The target is a bacterial lyase.

Target sequence: MIKLAHERRLLSTFGFLNAIIGGDVSLAGGASANDNLRRLIALMRDNEVANRDWATMLLSQQSIDTPEVREALLNAMSDMEEIVRAEALLGLAQRDPELALPWAIVALSGDSVSLPVFEAATLIADVALVEHIRPWIEASSGAWVDKFAREAMKACRSGKLTS

Starting nanobody, numbered sequentially along its chain: QVQLVESGGGLVQAGGSLRLSCAASGSTFVTYASGWYRQAPGKERELVAAINRVGTIIYADSVKGRFTISRDNAKNTVYLQMNSLKPEDTAVYYCNFLIKPLEYLTPRPYNYWGKGTPVTVSS

Structure prediction before any mutation:
Amino acid sequence: MIKLAHERRLLSTFGFLNAIIGGDVSLAGGASANDNLRRLIALMRDNEVANRDWATMLLSQQSIDTPEVREALLNAMSDMEEIVRAEALLGLAQRDPELALPWAIVALSGDSVSLPVFEAATLIADVALVEHIRPWIEASSGAWVDKFAREAMKACRSGKLTS
Amino acid sequence: QVQLVESGGGLVQAGGSLRLSCAASGSTFVTYASGWYRQAPGKERELVAAINRVGTIIYADSVKGRFTISRDNAKNTVYLQMNSLKPEDTAVYYCNFLIKPLEYLTPRPYNYWGKGTPVTVSS
């Protein structure tokens, strides 16, 4: 099944995600790319949280910036799972930090906050986020999250995107 | 299964330079962050440098200005350029990747560690 990427057949969900990551399925350019993109967007509404999370992350991290992609990311901001909303927020922040700002405030006000929210906050780099990041600086679930939360705070205090 | 392979360590005189390299390979995955930790004899493992998906970089205070982290996402490789090396930099250096492997269809990433590459800086 893994080698089916050379043929334009419909892959299983796992095979499809695998082919996107491996570069064997394109989301941009050509007629197949449009079908692939829409299949990925449809997976963002799948019953299984793992499928929604992977699809949202993969779409979010594409360079594609169209109204359809922005609408899909905005819709994912309403997902019941924080991990899905976090990946969507990062994608919005990468495309339009001003659009993402109010969504970042909502995300930072939630019950839990995952790494992509702090990645998004760093890109947004708006002082309005400082008060919303502060409570999370003391929270610890791993060394990476704590350190990158502090870097997000620094970016927001300075109003600059840190490198 | 994901494997990390470090290279570039060795013996160098104080003031010298080394470039460490670490490539992640194996099953399909996406990298969330990568970086370098070090552990000197009798001490705890400490962060040296890290970089995340949006290009945010962290350095330990002791190496800032002397060490530079960089990466090549296409090769799943992270680098550490170590300049102006001091005897205090002597340690085993470990690369670390925060990776989400597709194989498990898990919604969260995991830490993966290299086996370590020794660096000795002589006075």
């Amino acid at each position: 099944m893994i080698k089916l990427a050379h043929e334009r057949r419909l892959l299983s969900t796992f095979g499809f995600l695998n082919a996107i990551i491996g570069g064997d399925v394109s989301l941009a350019g050509g007629a197949s790319a449009n079908d692939n993109l829409r299949r990925l967007i449809a997976l963002m509404r799948d019953n299984e949280v793992a499928n929604r999370d992977w699809a949202t992350m993969l779409l979010s991290q594409q360079s594609i910036d169209t109204p359809e992609v922005r609408e899909a990311l905005l819709n994912a901001m309403s997902d019941m799972e924080e991990i899905v909303r976090a990946e969507a927020l990062l994608g919005l922040a990468q495309r339009d930090p001003e659009l993402a700002l109010p969504w970042a405030i909502v995300a930072l006000s939630g019950d839990s906050v995952s790494l992509p929210v702090f990645e998004a906050a760093t890109l947004i780099a708006d002082v309005a986020l400082v008060e919303h990041i502060r409570p999370w600086i003391e929270a610890s679930s791993g060394a990476w999250v704590d350190k990158f939360a502090r870097e997000a705070m620094k970016a927001c205090r300075s109003g600059k995107l840190t490198s | 299964q994901v494997q990390l392979v470090e290279s570039g360590g060795g013996l160098v005189q104080a003031g010298g330079s080394l470039r460490l390299s670490c490539a992640a390979s194996g099953s399909t995955f996406v990298t969330y962050a990568s970086g370098w930790y070090r552990q000197a004899p009798g001490k705890e493992r400490e962060l040296v440098a890290a970089i995340n998906r949006v290009g945010t970089i962290i350095y330990a205070d002791s190496v800032k200005g002397r060490f530079t982290i960089s990466r090549d996402n296409a090769k799943n490789t992270v680098y550490l350029q170590m300049n102006s090396l001091k005897p205090e930099d002597t340690a085993v250096y470990y690369c670390n990747f925060l990776i989400k492997p597709l194989e498990y269809l898990t919604p969260r990433p995991y830490n993966y560690w290299g086996k370590g590459t020794p660096v000795t800086v002589s006075s």

All structures and binding effects here are computed predictions, and however plausible, none has been measured.

## Variant 1: F29L/G35F/I51V

With F29L/G35F/I51V, the modelled interface deteriorates sharply. The nanobody adopts a different pose, in which its new Phe35 lies against target Ile21 and Trp54. Leu29 loses a faint contact with target Ile21, and Val51 grazes target Trp54 instead of Phe148. A bulky ring replacing glycine may disrupt the original fit, but no edit is tested alone.

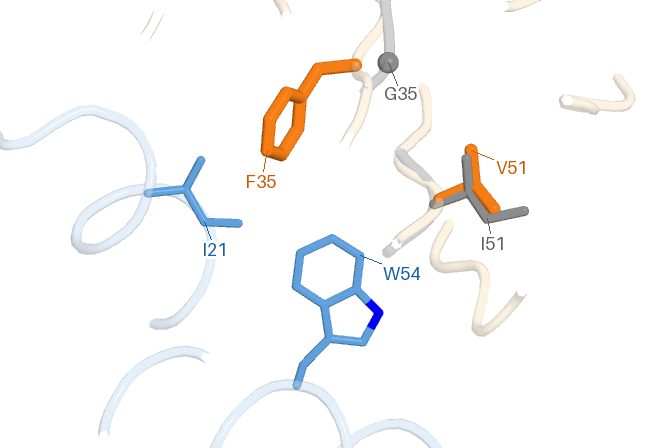
G35F and I51V near target Ile21 and Trp54, with the old binder laid onto the new pose (old side chains gray, new orange, target blue). Here and below, any dashes link polar atoms that lie close in one sampled model; the description keeps to bonds found in a majority of the models.

## Variant 2: F29V/N52S/P101L

F29V/N52S/P101L is predicted to be harmful. In CDR2, Ser52 keeps asparagine's contact with target Phe148 and adds a hydrogen bond to Glu119. However, Val29 leaves target Ile21, binder Thr28 loses its hydrogen bond to target Asn18, and packing on target Leu123 and Ile83 disappears. These scattered losses may outweigh the new bond.

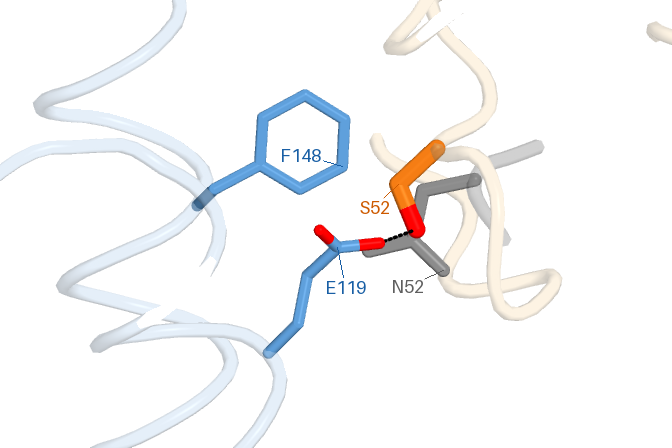
N52S beside target Glu119 and Phe148.

## Variant 3: Y32E

Y32E is predicted to diminish binding severely. Tyr32 in CDR1 packs against target Glu87 and hydrogen-bonds to it. Glutamate gives up both interactions and puts one negative charge beside another, so repulsion probably compounds the loss.

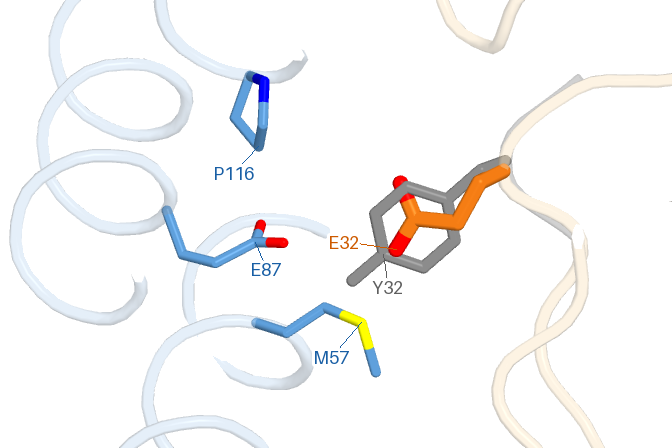
Y32E among target Met57, Glu87 and Pro116.

## Variant 4: P101S

The modelled interface deteriorates with P101S. Proline and serine at this CDR3 position both only brush target Trp54, so the contacts offer no explanation.

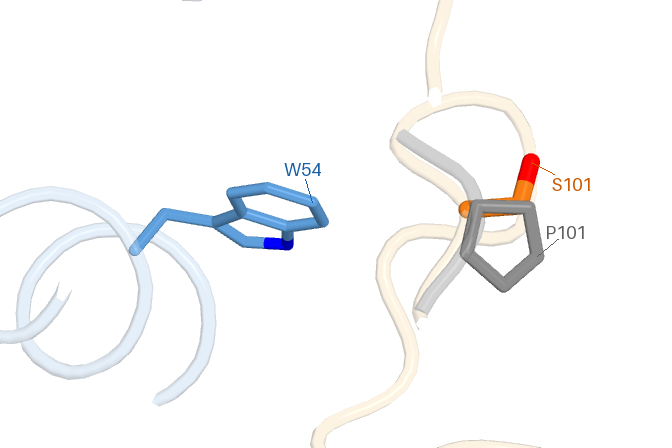
P101S near target Trp54.

## Variant 5: P107T

P107T is predicted to boost binding and becomes the current lead. Threonine at this CDR3 position retains proline's packing on target Ile83 and also reaches Ala50. Its small, branched side chain seems to fit this nonpolar patch more fully.

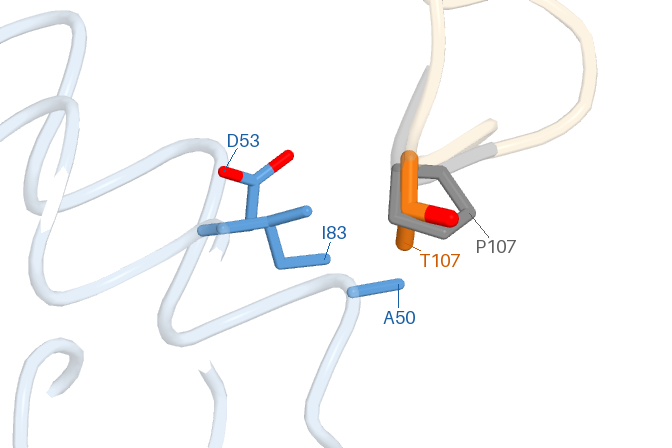
P107T with target Ala50, Asp53 and Ile83.

## Variant 6: V54H

V54H is predicted to be damaging. Val54 in CDR2 rests on target Glu119 and Leu123, whereas histidine, in a changed pose, contacts Ile83 and Pro116 and hydrogen-bonds to Glu87. The original site may suit an aliphatic side chain better than a polar ring.

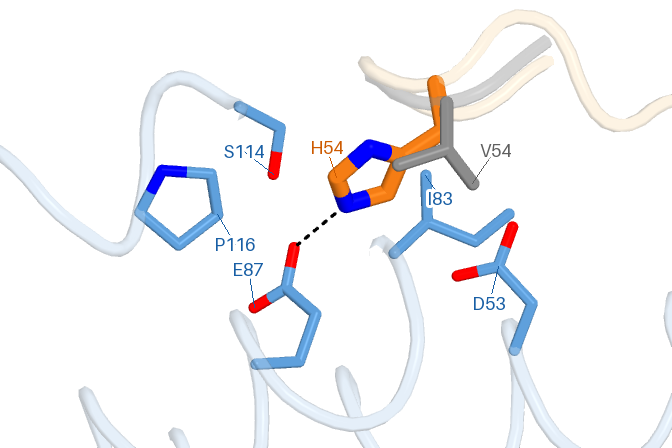
V54H with target Asp53, Ile83, Glu87, Ser114 and Pro116, the old binder laid onto the new pose.

## Variant 7: I58V/L105I

Together, I58V/L105I are predicted to diminish binding. The shorter Val58 in CDR2 still meets target Phe148 and Glu151 but no longer reaches Lys147. Position 105 remains peripheral, while binder Leu98 loses its packing on target Trp144. Thinner packing is a plausible cause, though either edit could be responsible.

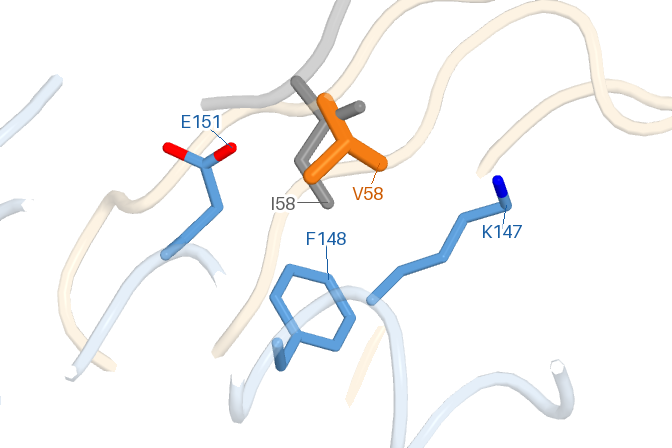
I58V against target Lys147, Phe148 and Glu151.

## Variant 8: P101D

P101D is predicted to be harmless, and the current lead stays. Like proline, aspartate only skims target Trp54. Proline is therefore not indispensable here, although the contacts do not show why aspartate fares better than serine.

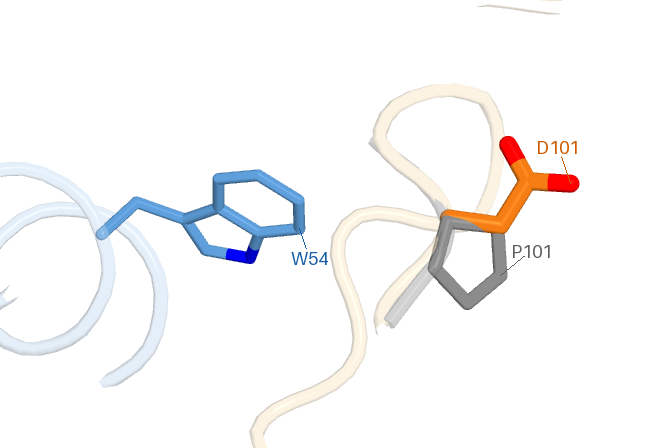
P101D near target Trp54.

## Variant 9: N96S

N96S is predicted to be highly damaging. Asn96, at the base of CDR3, sits against target Trp144. Serine makes no lasting target contact and the pose changes, suggesting that asparagine's extra reach helps seat the nanobody on this tryptophan.

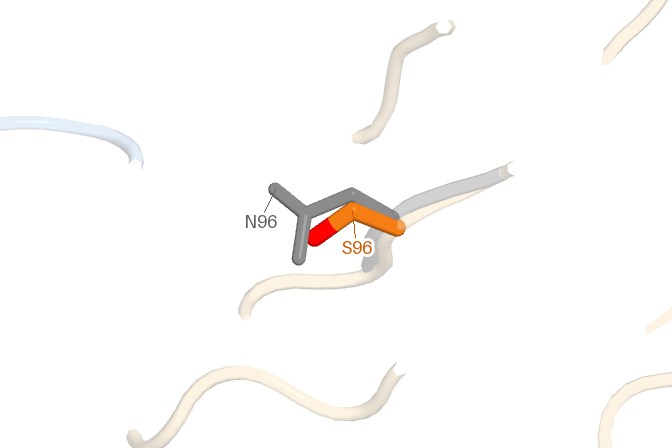
N96S with the old binder laid onto the new pose and no target residue close enough to draw.

## Variant 10: N111I

N111I is predicted to be tolerated, without displacing the current lead. Late in CDR3, asparagine's hydrogen bond to target Trp144 gives way to isoleucine packing on the same ring, while binder Leu98 slips off it. That hydrogen bond appears replaceable.

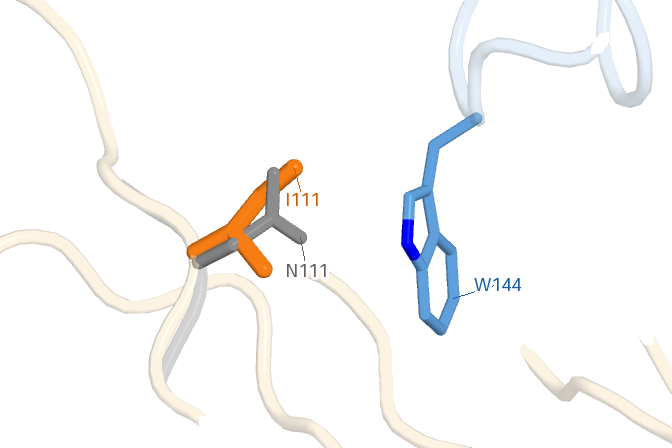
N111I beside target Trp144.

## Variant 11: V54I/N111E

The modelled interface improves with V54I/N111E, and both edits enter the current lead. Ile54 keeps valine's contacts with target Glu119 and Leu123 and extends to Leu90 and Thr122. Glu111 packs on target Trp144 in place of the hydrogen bond. Fuller nonpolar packing at position 54 is an attractive explanation, but neither edit is isolated.

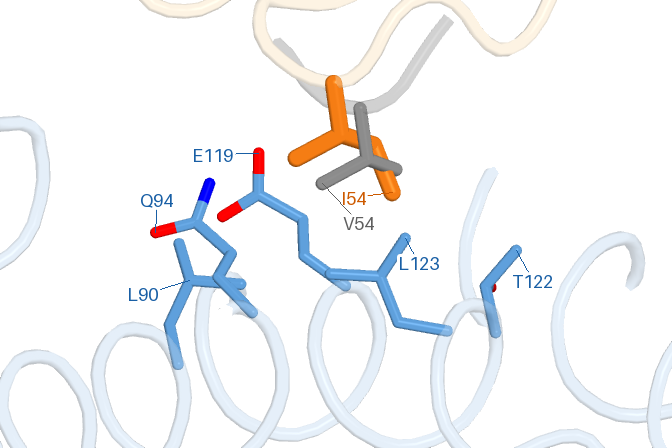
V54I among target Leu90, Gln94, Glu119, Thr122 and Leu123.

## Variant 12: Y32R/P101W

For Y32R/P101W, the modelled interface deteriorates greatly. Arg32 trades tyrosine's hydrogen bond to target Glu87 and packing on Leu115 for salt bridges to Glu87 and Glu119. Binder Arg53 stops packing on target Glu119, and Trp101 makes only glancing contact with target Trp54. The arginines may compete for one acidic patch, though the tryptophan could also contribute.

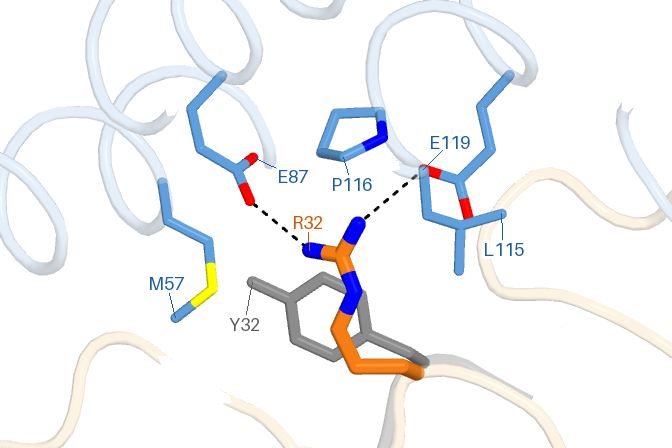
Y32R with target Met57, Glu87, Leu115, Pro116 and Glu119.

## Variant 13: G35A/T106D/P109L

G35A/T106D/P109L is predicted to be advantageous, and all three edits join the current lead. Alanine's methyl group packs on target Trp144, which glycine hardly reached. Asp106 preserves a backbone hydrogen bond to target Trp54, and position 109 stays out of steady contact. Binder Leu105 and Thr107 gain packing on target Trp54 and Asp53, respectively, while some packing elsewhere is lost. The gain could come from the methyl group, an adjusted CDR3 or both.

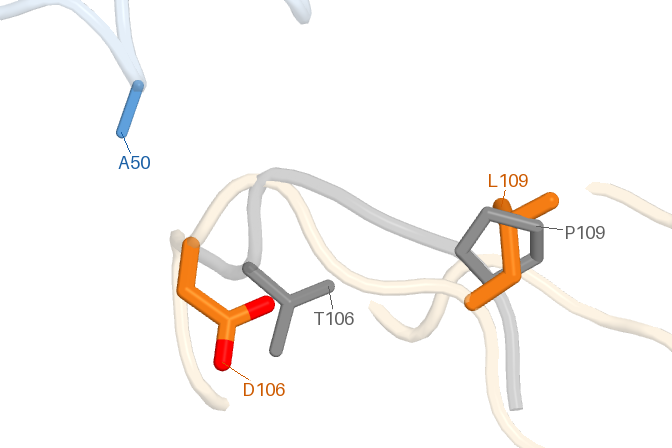
T106D and P109L, shown with target Ala50.

## Variant 14: L102F

L102F is predicted to leave binding about the same and is not carried forward. Phenylalanine keeps leucine's contacts from CDR3 to target Phe14, Leu17, Asn18 and Trp54 and adds Ile21, which binder Val30 gives up. This largely hydrophobic patch seems to accept either side chain.

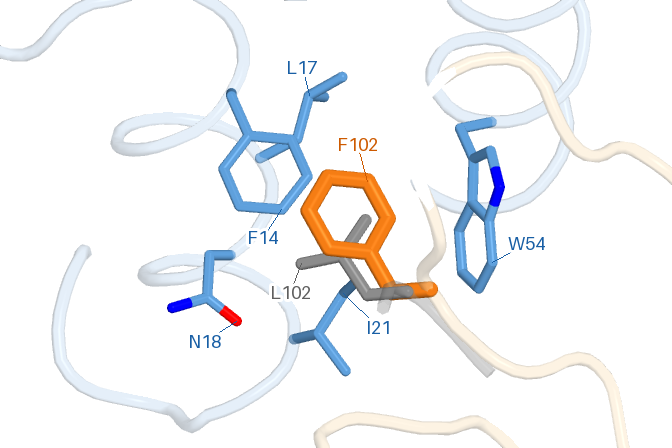
L102F among target Phe14, Leu17, Asn18, Ile21 and Trp54.

## Variant 15: K100R

The modelled interface holds steady with K100R, so the current lead keeps lysine. Both side chains reach from CDR3 to form a salt bridge with target Asp53 and lie against Trp54. A long, positively charged residue of either kind appears sufficient.

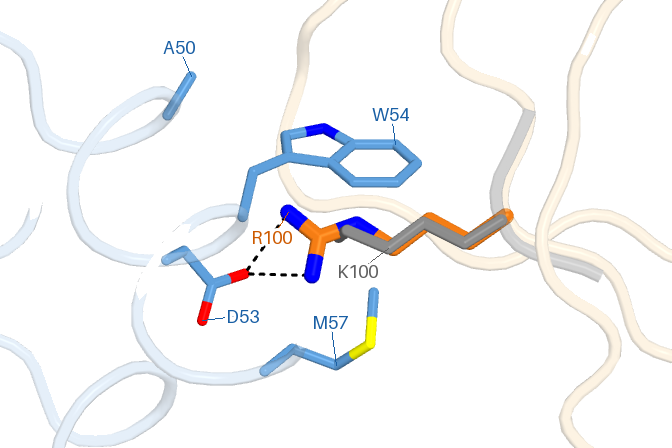
K100R with target Ala50, Asp53, Trp54 and Met57.

## Variant 16: Y32S/I58V/L98A

Y32S/I58V/L98A is predicted to be harmful. Ser32 loses tyrosine's hydrogen bond and packing with target Glu87. Val58 keeps isoleucine's partners this time, and Ala98 still touches target Trp144, but binder Ala50 and Ile54 lose contact with target Trp144 and Leu90, respectively. Losing the tyrosine is a likely contributor, though all three side chains shrink at once.

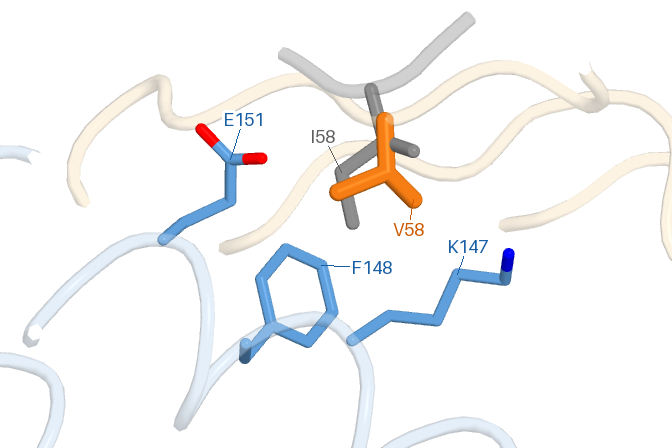
I58V beside target Lys147, Phe148 and Glu151.

## What the predictions favor

The best design is variant 13, carrying G35A/V54I/T106D/P107T/P109L/N111E. Its interface is confidently modelled, and it is predicted to bind much better than the starting nanobody.

Final sequence: QVQLVESGGGLVQAGGSLRLSCAASGSTFVTYASAWYRQAPGKERELVAAINRIGTIIYADSVKGRFTISRDNAKNTVYLQMNSLKPEDTAVYYCNFLIKPLEYLDTRLYEYWGKGTPVTVSS

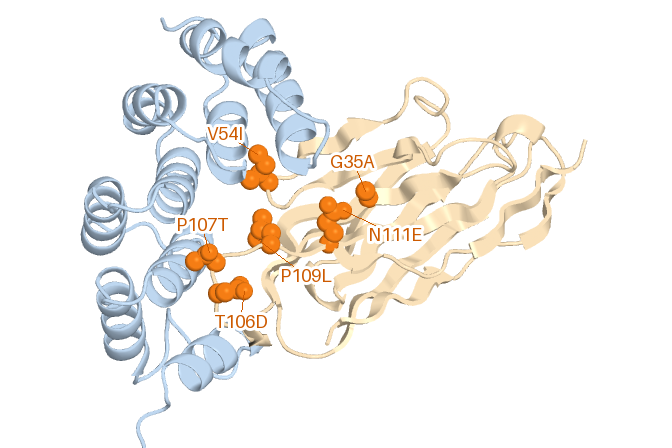
The whole final complex, with the target pale blue, the binder pale orange and side chains that differ from the start as orange spheres.

Around target Trp144, the predictions favor close packing from the binder's small Ala33, Ala35 and Ala50, along with Leu98 and Glu111. Asn96 hydrogen-bonds to the ring and is worth keeping, while position 111 is more permissive. Nearby, binder Ile58 covers target Lys147, Phe148 and Glu151.

At target Glu87 and Glu119, the favored arrangement is binder Tyr32 for hydrogen bonding and packing, with Arg53 supplying salt bridges. Beside them, position 54 suits a branched aliphatic residue, with isoleucine reaching target Leu90, Thr122 and Leu123.

Around target Trp54, the models favor lysine or arginine at binder position 100 to pair with target Asp53, and leucine or phenylalanine at 102 to cover the hydrophobic patch. Binder position 106 bonds through its backbone, and threonine at 107 fits against target Ala50 and Ile83.

The predictions argue against an acid at binder position 32, histidine at 54, and serine at 96 or 101. Arginine or serine at 32, phenylalanine at 35, valine at 58 and smaller residues at 29 also warrant caution, although they appear only alongside other edits. A new hydrogen bond or salt bridge is no guarantee of a better modelled interface when existing packing is lost.